Tuning a nanobody against a tyrosine protein phosphatase

The target, a tyrosine protein phosphatase or possibly one domain of it: MTAAFIDIPGVRNFRDAGGIGALRRGVLYRSGSLHTLTEEGARKLKDLGLRTVVDLRSPFELETWPDQRYGLDHESLNLPTLPANRGDLDRPWPEDQAGLYTFMPETAGPSLSAVIRRLADPEAVPVVVHCAVGKDRTGLTIAVLQSLLGASDADITADFLLSNLGLGLDEGPIPYIDETGSERLSRPVAAEHIAASLDWIRTQHGTVPGYLYSHGLTDADLDALRANLSA

The starting nanobody: QVQLQESGGGLVQSGGSLRLSCAASRNIRIFNFMGWYRQAPGNQRELVASISRDGITEYVDSVKGRFTISRDIAENTVYLQMNSLNPEDTAVYYCKGFRVKGGKPEEYWGKGTQVTVSS

Predicted starting complex, target first:
Amino acid sequence: MTAAFIDIPGVRNFRDAGGIGALRRGVLYRSGSLHTLTEEGARKLKDLGLRTVVDLRSPFELETWPDQRYGLDHESLNLPTLPANRGDLDRPWPEDQAGLYTFMPETAGPSLSAVIRRLADPEAVPVVVHCAVGKDRTGLTIAVLQSLLGASDADITADFLLSNLGLGLDEGPIPYIDETGSERLSRPVAAEHIAASLDWIRTQHGTVPGYLYSHGLTDADLDALRANLSA
Amino acid sequence: QVQLQESGGGLVQSGGSLRLSCAASRNIRIFNFMGWYRQAPGNQRELVASISRDGITEYVDSVKGRFTISRDIAENTVYLQMNSLNPEDTAVYYCKGFRVKGGKPEEYWGKGTQVTVSS
Repeated sequence: MTAAFIDIPGVRNFRDAGGIGALRRGVLYRSGSLHTLTEEGARKLKDLGLRTVVDLRSPFELETWPDQRYGLDHESLNLPTLPANRGDLDRPWPEDQAGLYTFMPETAGPSLSAVIRRLADPEAVPVVVHCAVGKDRTGLTIAVLQSLLGASDADITADFLLSNLGLGLDEGPIPYIDETGSERLSRPVAAEHIAASLDWIRTQHGTVPGYLYSHGLTDADLDALRANLSA
Repeated sequence: QVQLQESGGGLVQSGGSLRLSCAASRNIRIFNFMGWYRQAPGNQRELVASISRDGITEYVDSVKGRFTISRDIAENTVYLQMNSLNPEDTAVYYCKGFRVKGGKPEEYWGKGTQVTVSS
């Protein structure tokens, strides 16, 4: 599948996540944050017909780098993938990027459930799902949605790896400020990263739908999502 | 206002060592992180190393194992120990402090200190 990157001035890693499985193009976009969105970028988002922005960032990130809007008339949802405070956990925060990919699905369930329930409504799409750089938290969320729409693991992985190109990570890691306010390096992702998340989900809950049922979704919710997002 | 002052730069032969210091005019615990950045002529400023409020460190790959960032909270100072220097490390090194005050990000930069590594 050829990458569907779209140039949105002021936004990194912006692309169409559709065109795999039954997921149609033009409804589900993914990106880095919109905090540096320009007025020209906002015009392009308006031309895409954007209805909803899903912000997966922490409260700290949202307060510190609020998304720019330029008068766009869309719904904004803040649905954090990770806990707000590292000190609030009964377990250690993962030490590296690989560990993050089993940690995220353990904490992301409520937010994923809310995203899916919202996207079952035709009035909610087209949607942009984003985190800081659109790689990790966004990558998990998009992978779950693509799986629910029948995408193969190979196709999910291929889309996931496009963030390396979208962020220029083949030229080296890039700095960013993480969900707690610490400077980190955003490193390339590998196929085993998203595979670890999907394997964790399937091991713990049997299937991707089973994981979502454990977070309160029903067959009717998933059927509505599929009806809304399918080609 | 917060002022950051670097020191410890200079000329050193390849394979040598230098220790940079960054003295802050205020308690360094106010920063979410502090770090060292460098800029060679004709290049963009790049991260070298950072240290968070909780003491967690990050290093760019080209300096891992050779450079160590540390701090002395009592002296309001952050250090960069640079070992096994090579000519590619030649740059102006800047200290940065980052904080969020009242929900607003604030960056503070030193004026820089030159490091020159001769071959």

The site combined a helical patch on the target (F60, E63 and T64, followed by loop residue W65) with strand residues P175, I177 and G181 through L185. Loop residues R86, T180 and R187 completed it. Residues are numbered sequentially along each chain, not by an antibody scheme.

At the start, the nanobody's CDR3 lay against the helical patch, while CDR1, CDR2 and part of the framework met the strands. All structures and changes in binding here came from computation, not measurement. Each design was built on the best one so far, the baseline, and compared with it.

Design 1. With S52→Y and E58→Y in CDR2, predicted engagement of the target waned sharply. Binder S52 had grazed target S182, while E58 had rested against target R184 and L185 and formed a salt bridge with R187. The variant could not be placed reliably. Lost charge or added bulk may have been responsible, but the pair did not separate them.

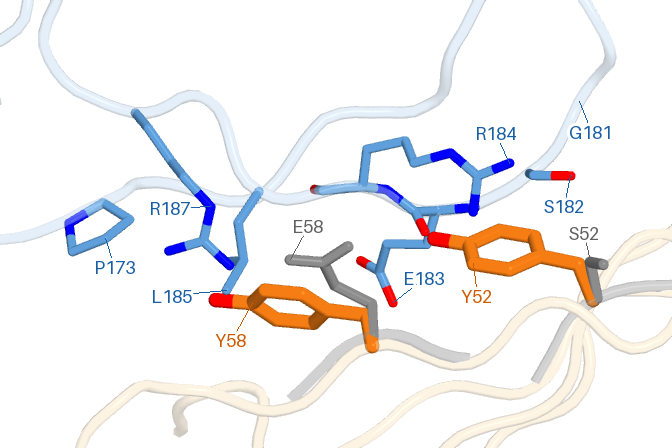
E58→Y and S52→Y overlaid on the baseline pose near target S182, R184, L185 and R187, with old side chains gray, new ones orange and target residues blue. Throughout, dashed lines are the polar contacts of just the one model drawn; only those that persist from model to model count as bonds in the text.

Design 2. The variant with F33→H, S50→N, Y59→L and G103→L performed far worse than the baseline in the prediction, with no dependable pose. In CDR1, F33 had lain against target I177, S182 and E183, and in CDR2, S50 had hydrogen-bonded to the E183 backbone. Y59 and G103 had made only glancing contacts. No single substitution could be blamed.

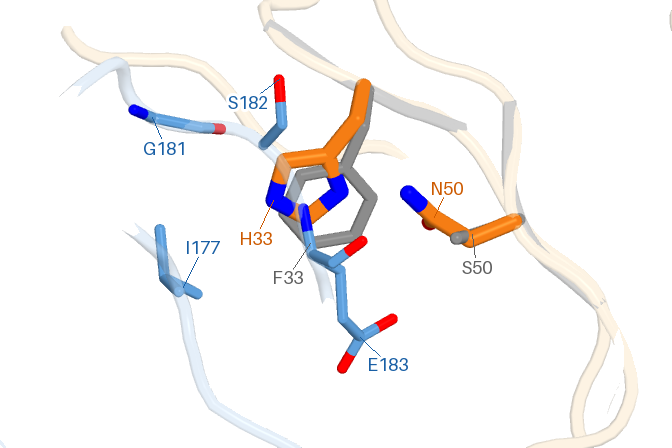
F33→H and S50→N overlaid on the baseline pose beside target I177, S182 and E183.

Design 3. I56→V with F98→G appeared to impair predicted binding severely, leaving the pose uncertain. In CDR2, I56 had only brushed target R184, but in CDR3, F98 had nestled against target W65 and I177. Stripping that ring from a hydrophobic surface seemed the likelier cause, though it was not tested alone.

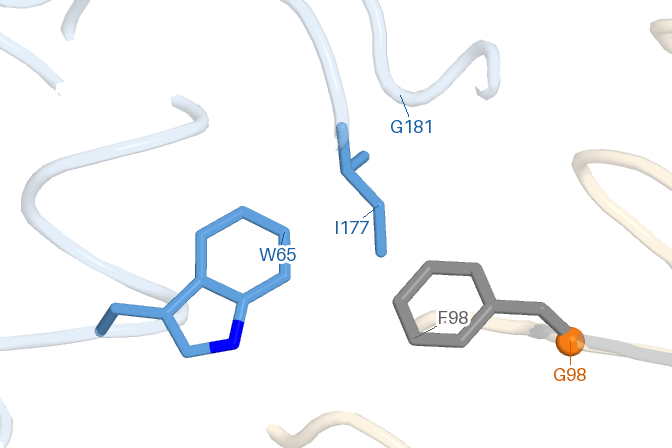
F98→G overlaid on the baseline pose near target W65 and I177.

Design 4. Next to the baseline, the I30→R variant was predicted to bind better, and it became the new baseline. Neither side chain at this CDR1 position kept up any contact with the target. Elsewhere, binder K96 in CDR3 gained a salt bridge with target E183, so the benefit may have been indirect.

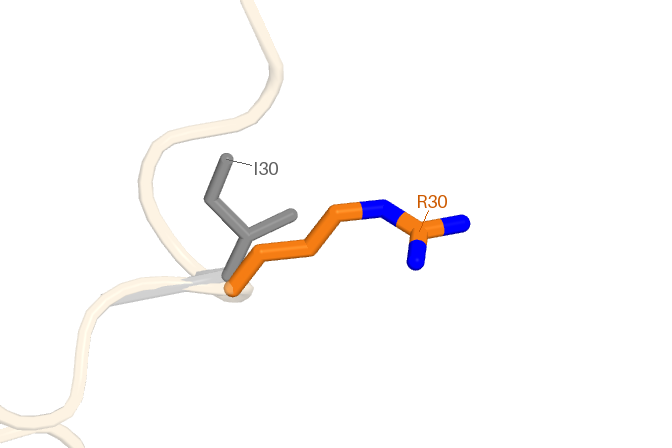
I30→R, with no target residue close enough to draw.

Design 5. After E58→R, modelled engagement fell steeply, and no trustworthy pose emerged. The substitution reversed the charge that had paired with target R187. An arginine here would face both R187 and R184 of the target, making repulsion a plausible explanation.

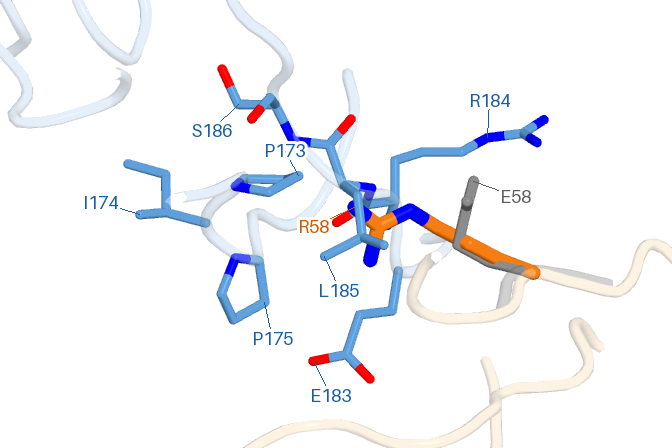
E58→R overlaid on the baseline pose near target E183, R184 and L185.

Design 6. The combination of N32→R, I56→A, T57→N and P105→I fared far worse than the baseline in the model and had no reliable placement. Binder N32 had skimmed target F60 and G181, and I56 and T57 had skimmed R184. In CDR3, P105 had sat against target T64. Replacing proline can loosen a loop, but any of these substitutions could have contributed.

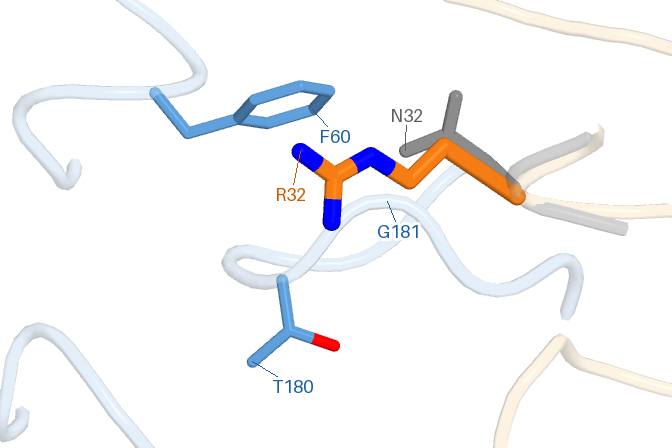
N32→R overlaid on the baseline pose near target F60, T180 and G181.

Design 7. F33→L appeared to weaken predicted binding drastically, and the pose became uncertain. Leucine is hydrophobic too, but it lacks the flat ring that had covered target I177, S182 and E183. That suggested shape mattered here as well as greasiness.

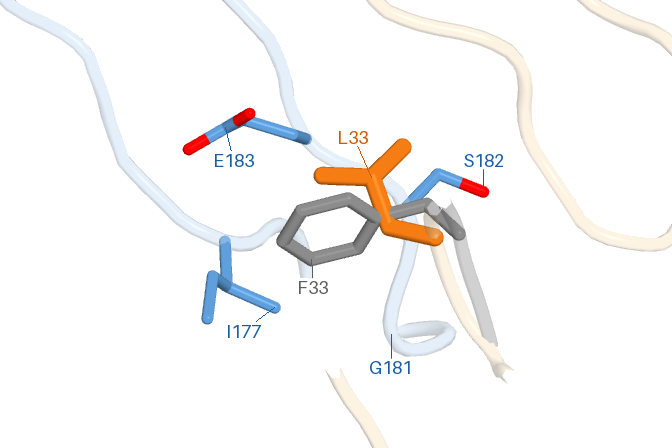
F33→L overlaid on the baseline pose beside target I177, S182 and E183.

Design 8. Carrying R29→S in CDR1 and K101→V in CDR3, the nanobody was predicted to bind better than the baseline, and both substitutions were kept. Each removed a positive charge, but neither position had lasting target contact before or after. Binder S50 even lost its hydrogen bond to the target E183 backbone, so the contacts did not explain the gain.

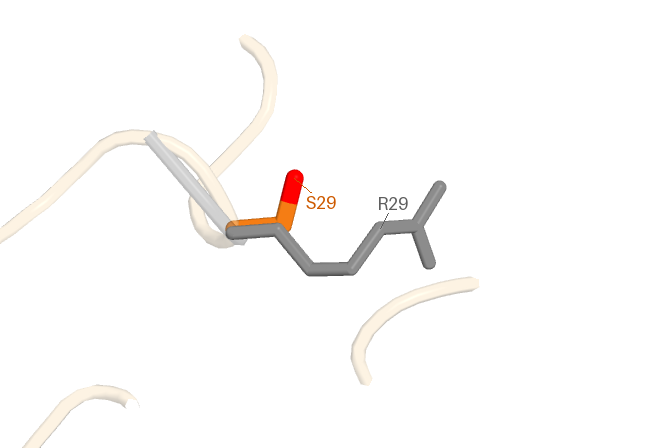
R29→S, with no target residue near enough to show.

Design 9. Computed engagement dropped sharply with F33→Y, which gave no dependable pose. Tyrosine kept the ring and added only a hydroxyl. The space against target I177, S182 and E183 may have been too snug for it, or a poor place to bury a polar group.

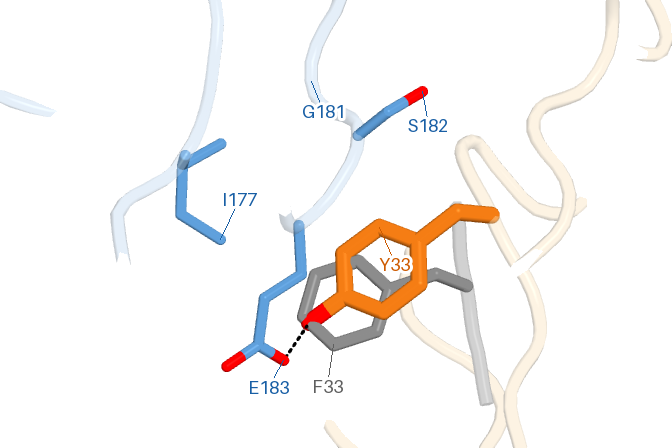
F33→Y beside target I177, G181, S182 and E183.

Design 10. The E58→D variant performed far worse than the baseline in the prediction and could not be placed with confidence. In this baseline, E58 lay along target R184 and L185, hydrogen-bonded to the L185 backbone and paired with R187. Aspartate has the same charge but is one carbon shorter, so reach probably mattered too.

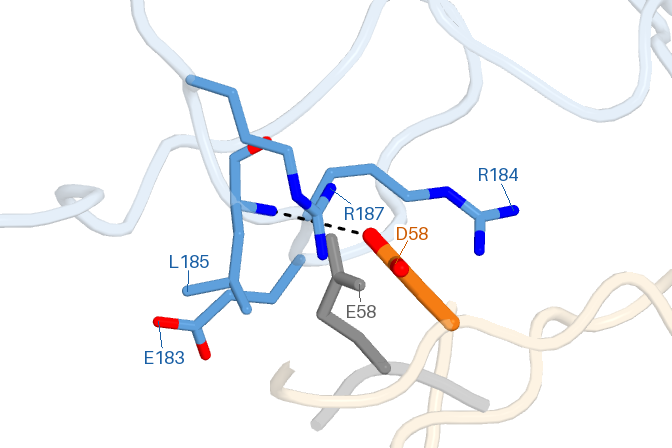
E58→D near target R184, L185 and R187.

Design 11. F98→Y appeared to damage predicted binding badly, leaving no reliable pose. Phenylalanine had offered a wholly nonpolar ring to target W65 and I177. As at binder position 33, an added hydroxyl may have been too bulky or too polar for its surroundings.

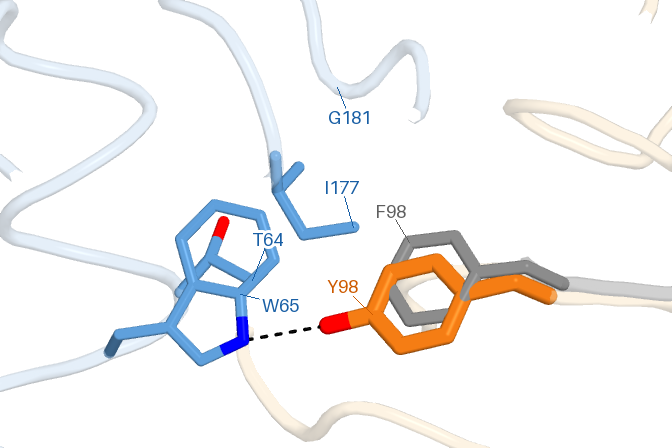
F98→Y near target T64, W65 and I177.

Design 12. Next to the baseline, the variant with N32→L and G102→R was predicted to bind far worse. In CDR1, leucine settled against target F60, which asparagine had merely grazed, and framework V60 of the binder gained contact with target L185. Position 102 in CDR3 had no persistent contact either way. These contacts did not account for the decline.

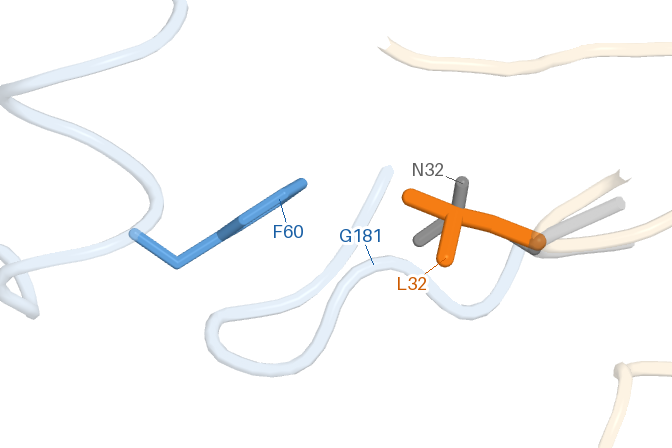
N32→L near target F60 and G181.

Design 13. With N32→Y, I56→V, R99→E and G102→R, predicted engagement intensified, and this design became the baseline. Binder Y32 lay firmly against target F60 and G181, turning a light touch into real packing. V56 stayed peripheral, near target R86, S182 and R184, while CDR3 positions 99 and 102 made no sustained contact. Binder V60 also gained contact with target L185, and P105 with W65. Pairing an aromatic ring with F60 was a plausible benefit, but no variant isolated it.

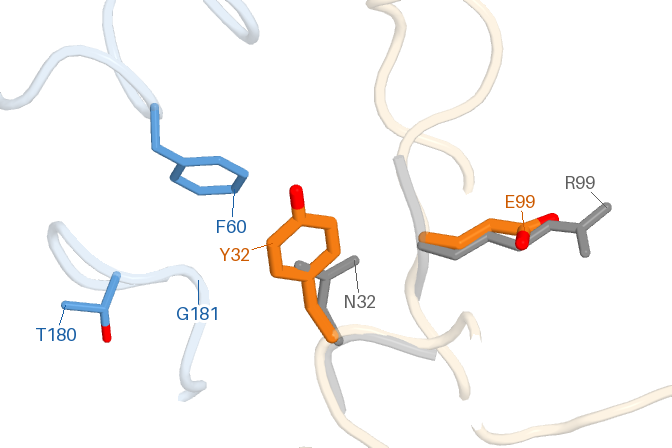
N32→Y and R99→E, with target F60, T180 and G181.

Design 14. The variant with S50→T and K96→D did far worse than the baseline in the model, and its pose was uncertain. By now, binder S50 only brushed target E183, whereas K96 formed a salt bridge with it. Aspartate would replace that attraction with repulsion, a likely cause, although threonine's extra methyl could also have interfered.

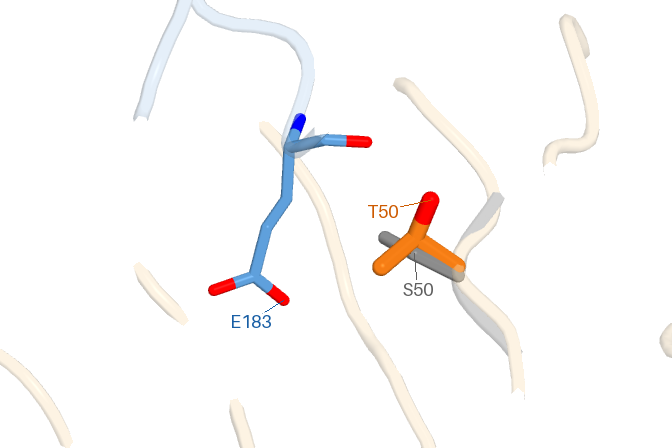
S50→T overlaid on the baseline pose beside target E183.

Design 15. E58→Y, this time alone, appeared to impair predicted binding severely and gave no credible pose. The glutamate now formed salt bridges with both R184 and R187 of the target, which a neutral ring could not replace. Together with the arginine and aspartate results, this pointed to a need for both negative charge and sufficient length.

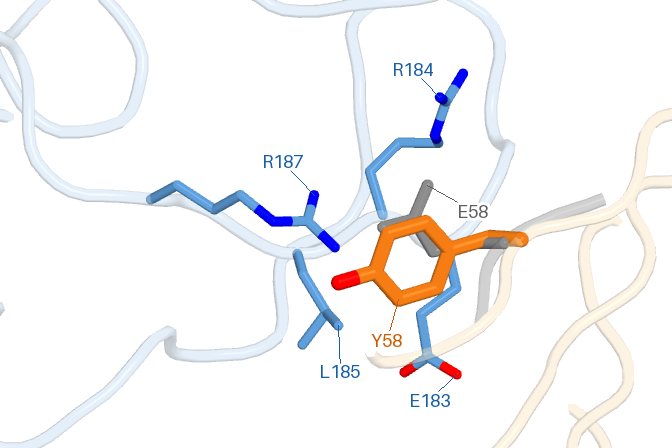
E58→Y overlaid on the baseline pose near target R184, L185 and R187.

Design 16. Compared with the baseline, the Y32→W variant was predicted to bind worse. Tryptophan retained the contacts with target F60 and G181 and reached T180 as well. The larger ring may have fitted less comfortably, but the contacts alone did not show why.

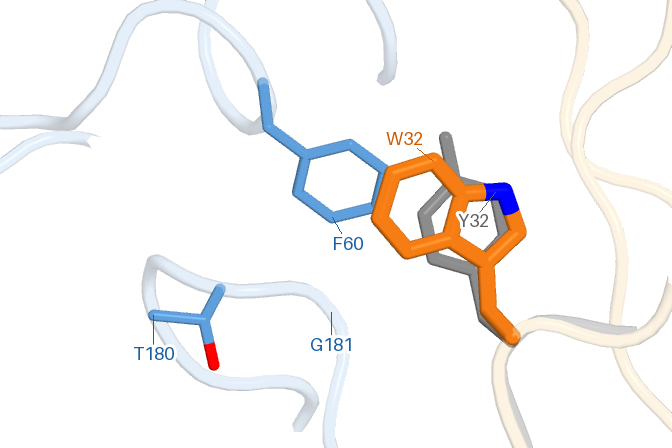
Y32→W near target F60, T180 and G181.

Design 17. With F33→Y on the newer baseline, modelled engagement again waned sharply, and no reliable pose was found. F33 still sat against target I177, S182 and E183, and the intervening substitutions had apparently made the hydroxyl no more welcome.

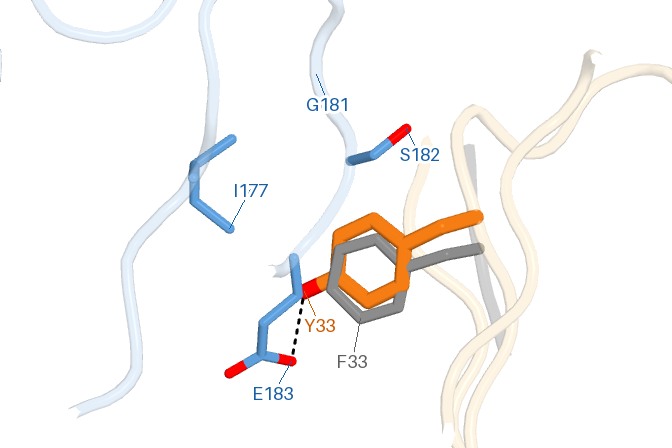
F33→Y with target I177, G181, S182 and E183.

The best overall was design 13, predicted to bind far better than the starting nanobody, with a confidently modelled interface. It carried R29→S, I30→R, N32→Y, I56→V, R99→E, K101→V and G102→R.

Its sequence: QVQLQESGGGLVQSGGSLRLSCAASRNISRFYFMGWYRQAPGNQRELVASISRDGVTEYVDSVKGRFTISRDIAENTVYLQMNSLNPEDTAVYYCKGFEVVRGKPEEYWGKGTQVTVSS

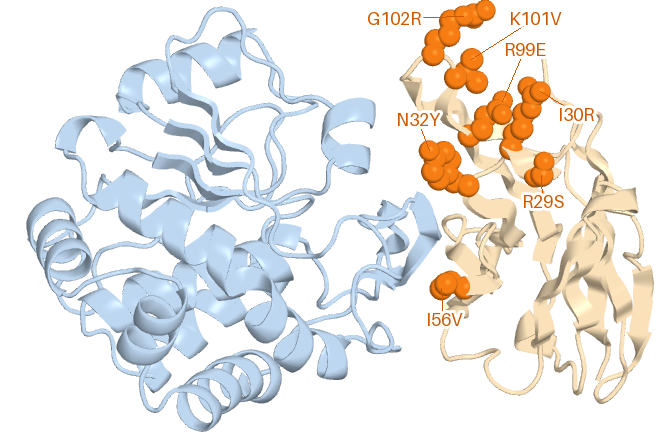
The whole final complex, with the target pale blue, the binder pale orange and side chains that differ from the start as orange spheres.

For this target, the predictions favored phenylalanine at binder position 33, against target I177, S182 and E183, and at 98, against W65 and I177. They favored glutamate at 58, apparently long enough to pair with target R184 and R187. At 32, facing target F60 and G181, tyrosine was preferred to tryptophan.

Around that core, the best model had binder K96 and Y37 making polar contacts with target E183, and D61 pairing with R187. Binder L47 and V60 covered target L185, while V100 and P105 met the helical patch. None of these was tested alone.

The predictions argued against leucine or tyrosine at binder position 33, tyrosine at 98, and shortening, neutralizing or reversing the acid at 58. Less certainly, they disfavored glycine at 98 and an acid at 96. Overall, they favored keeping the central contacts intact and varying the loop positions around them.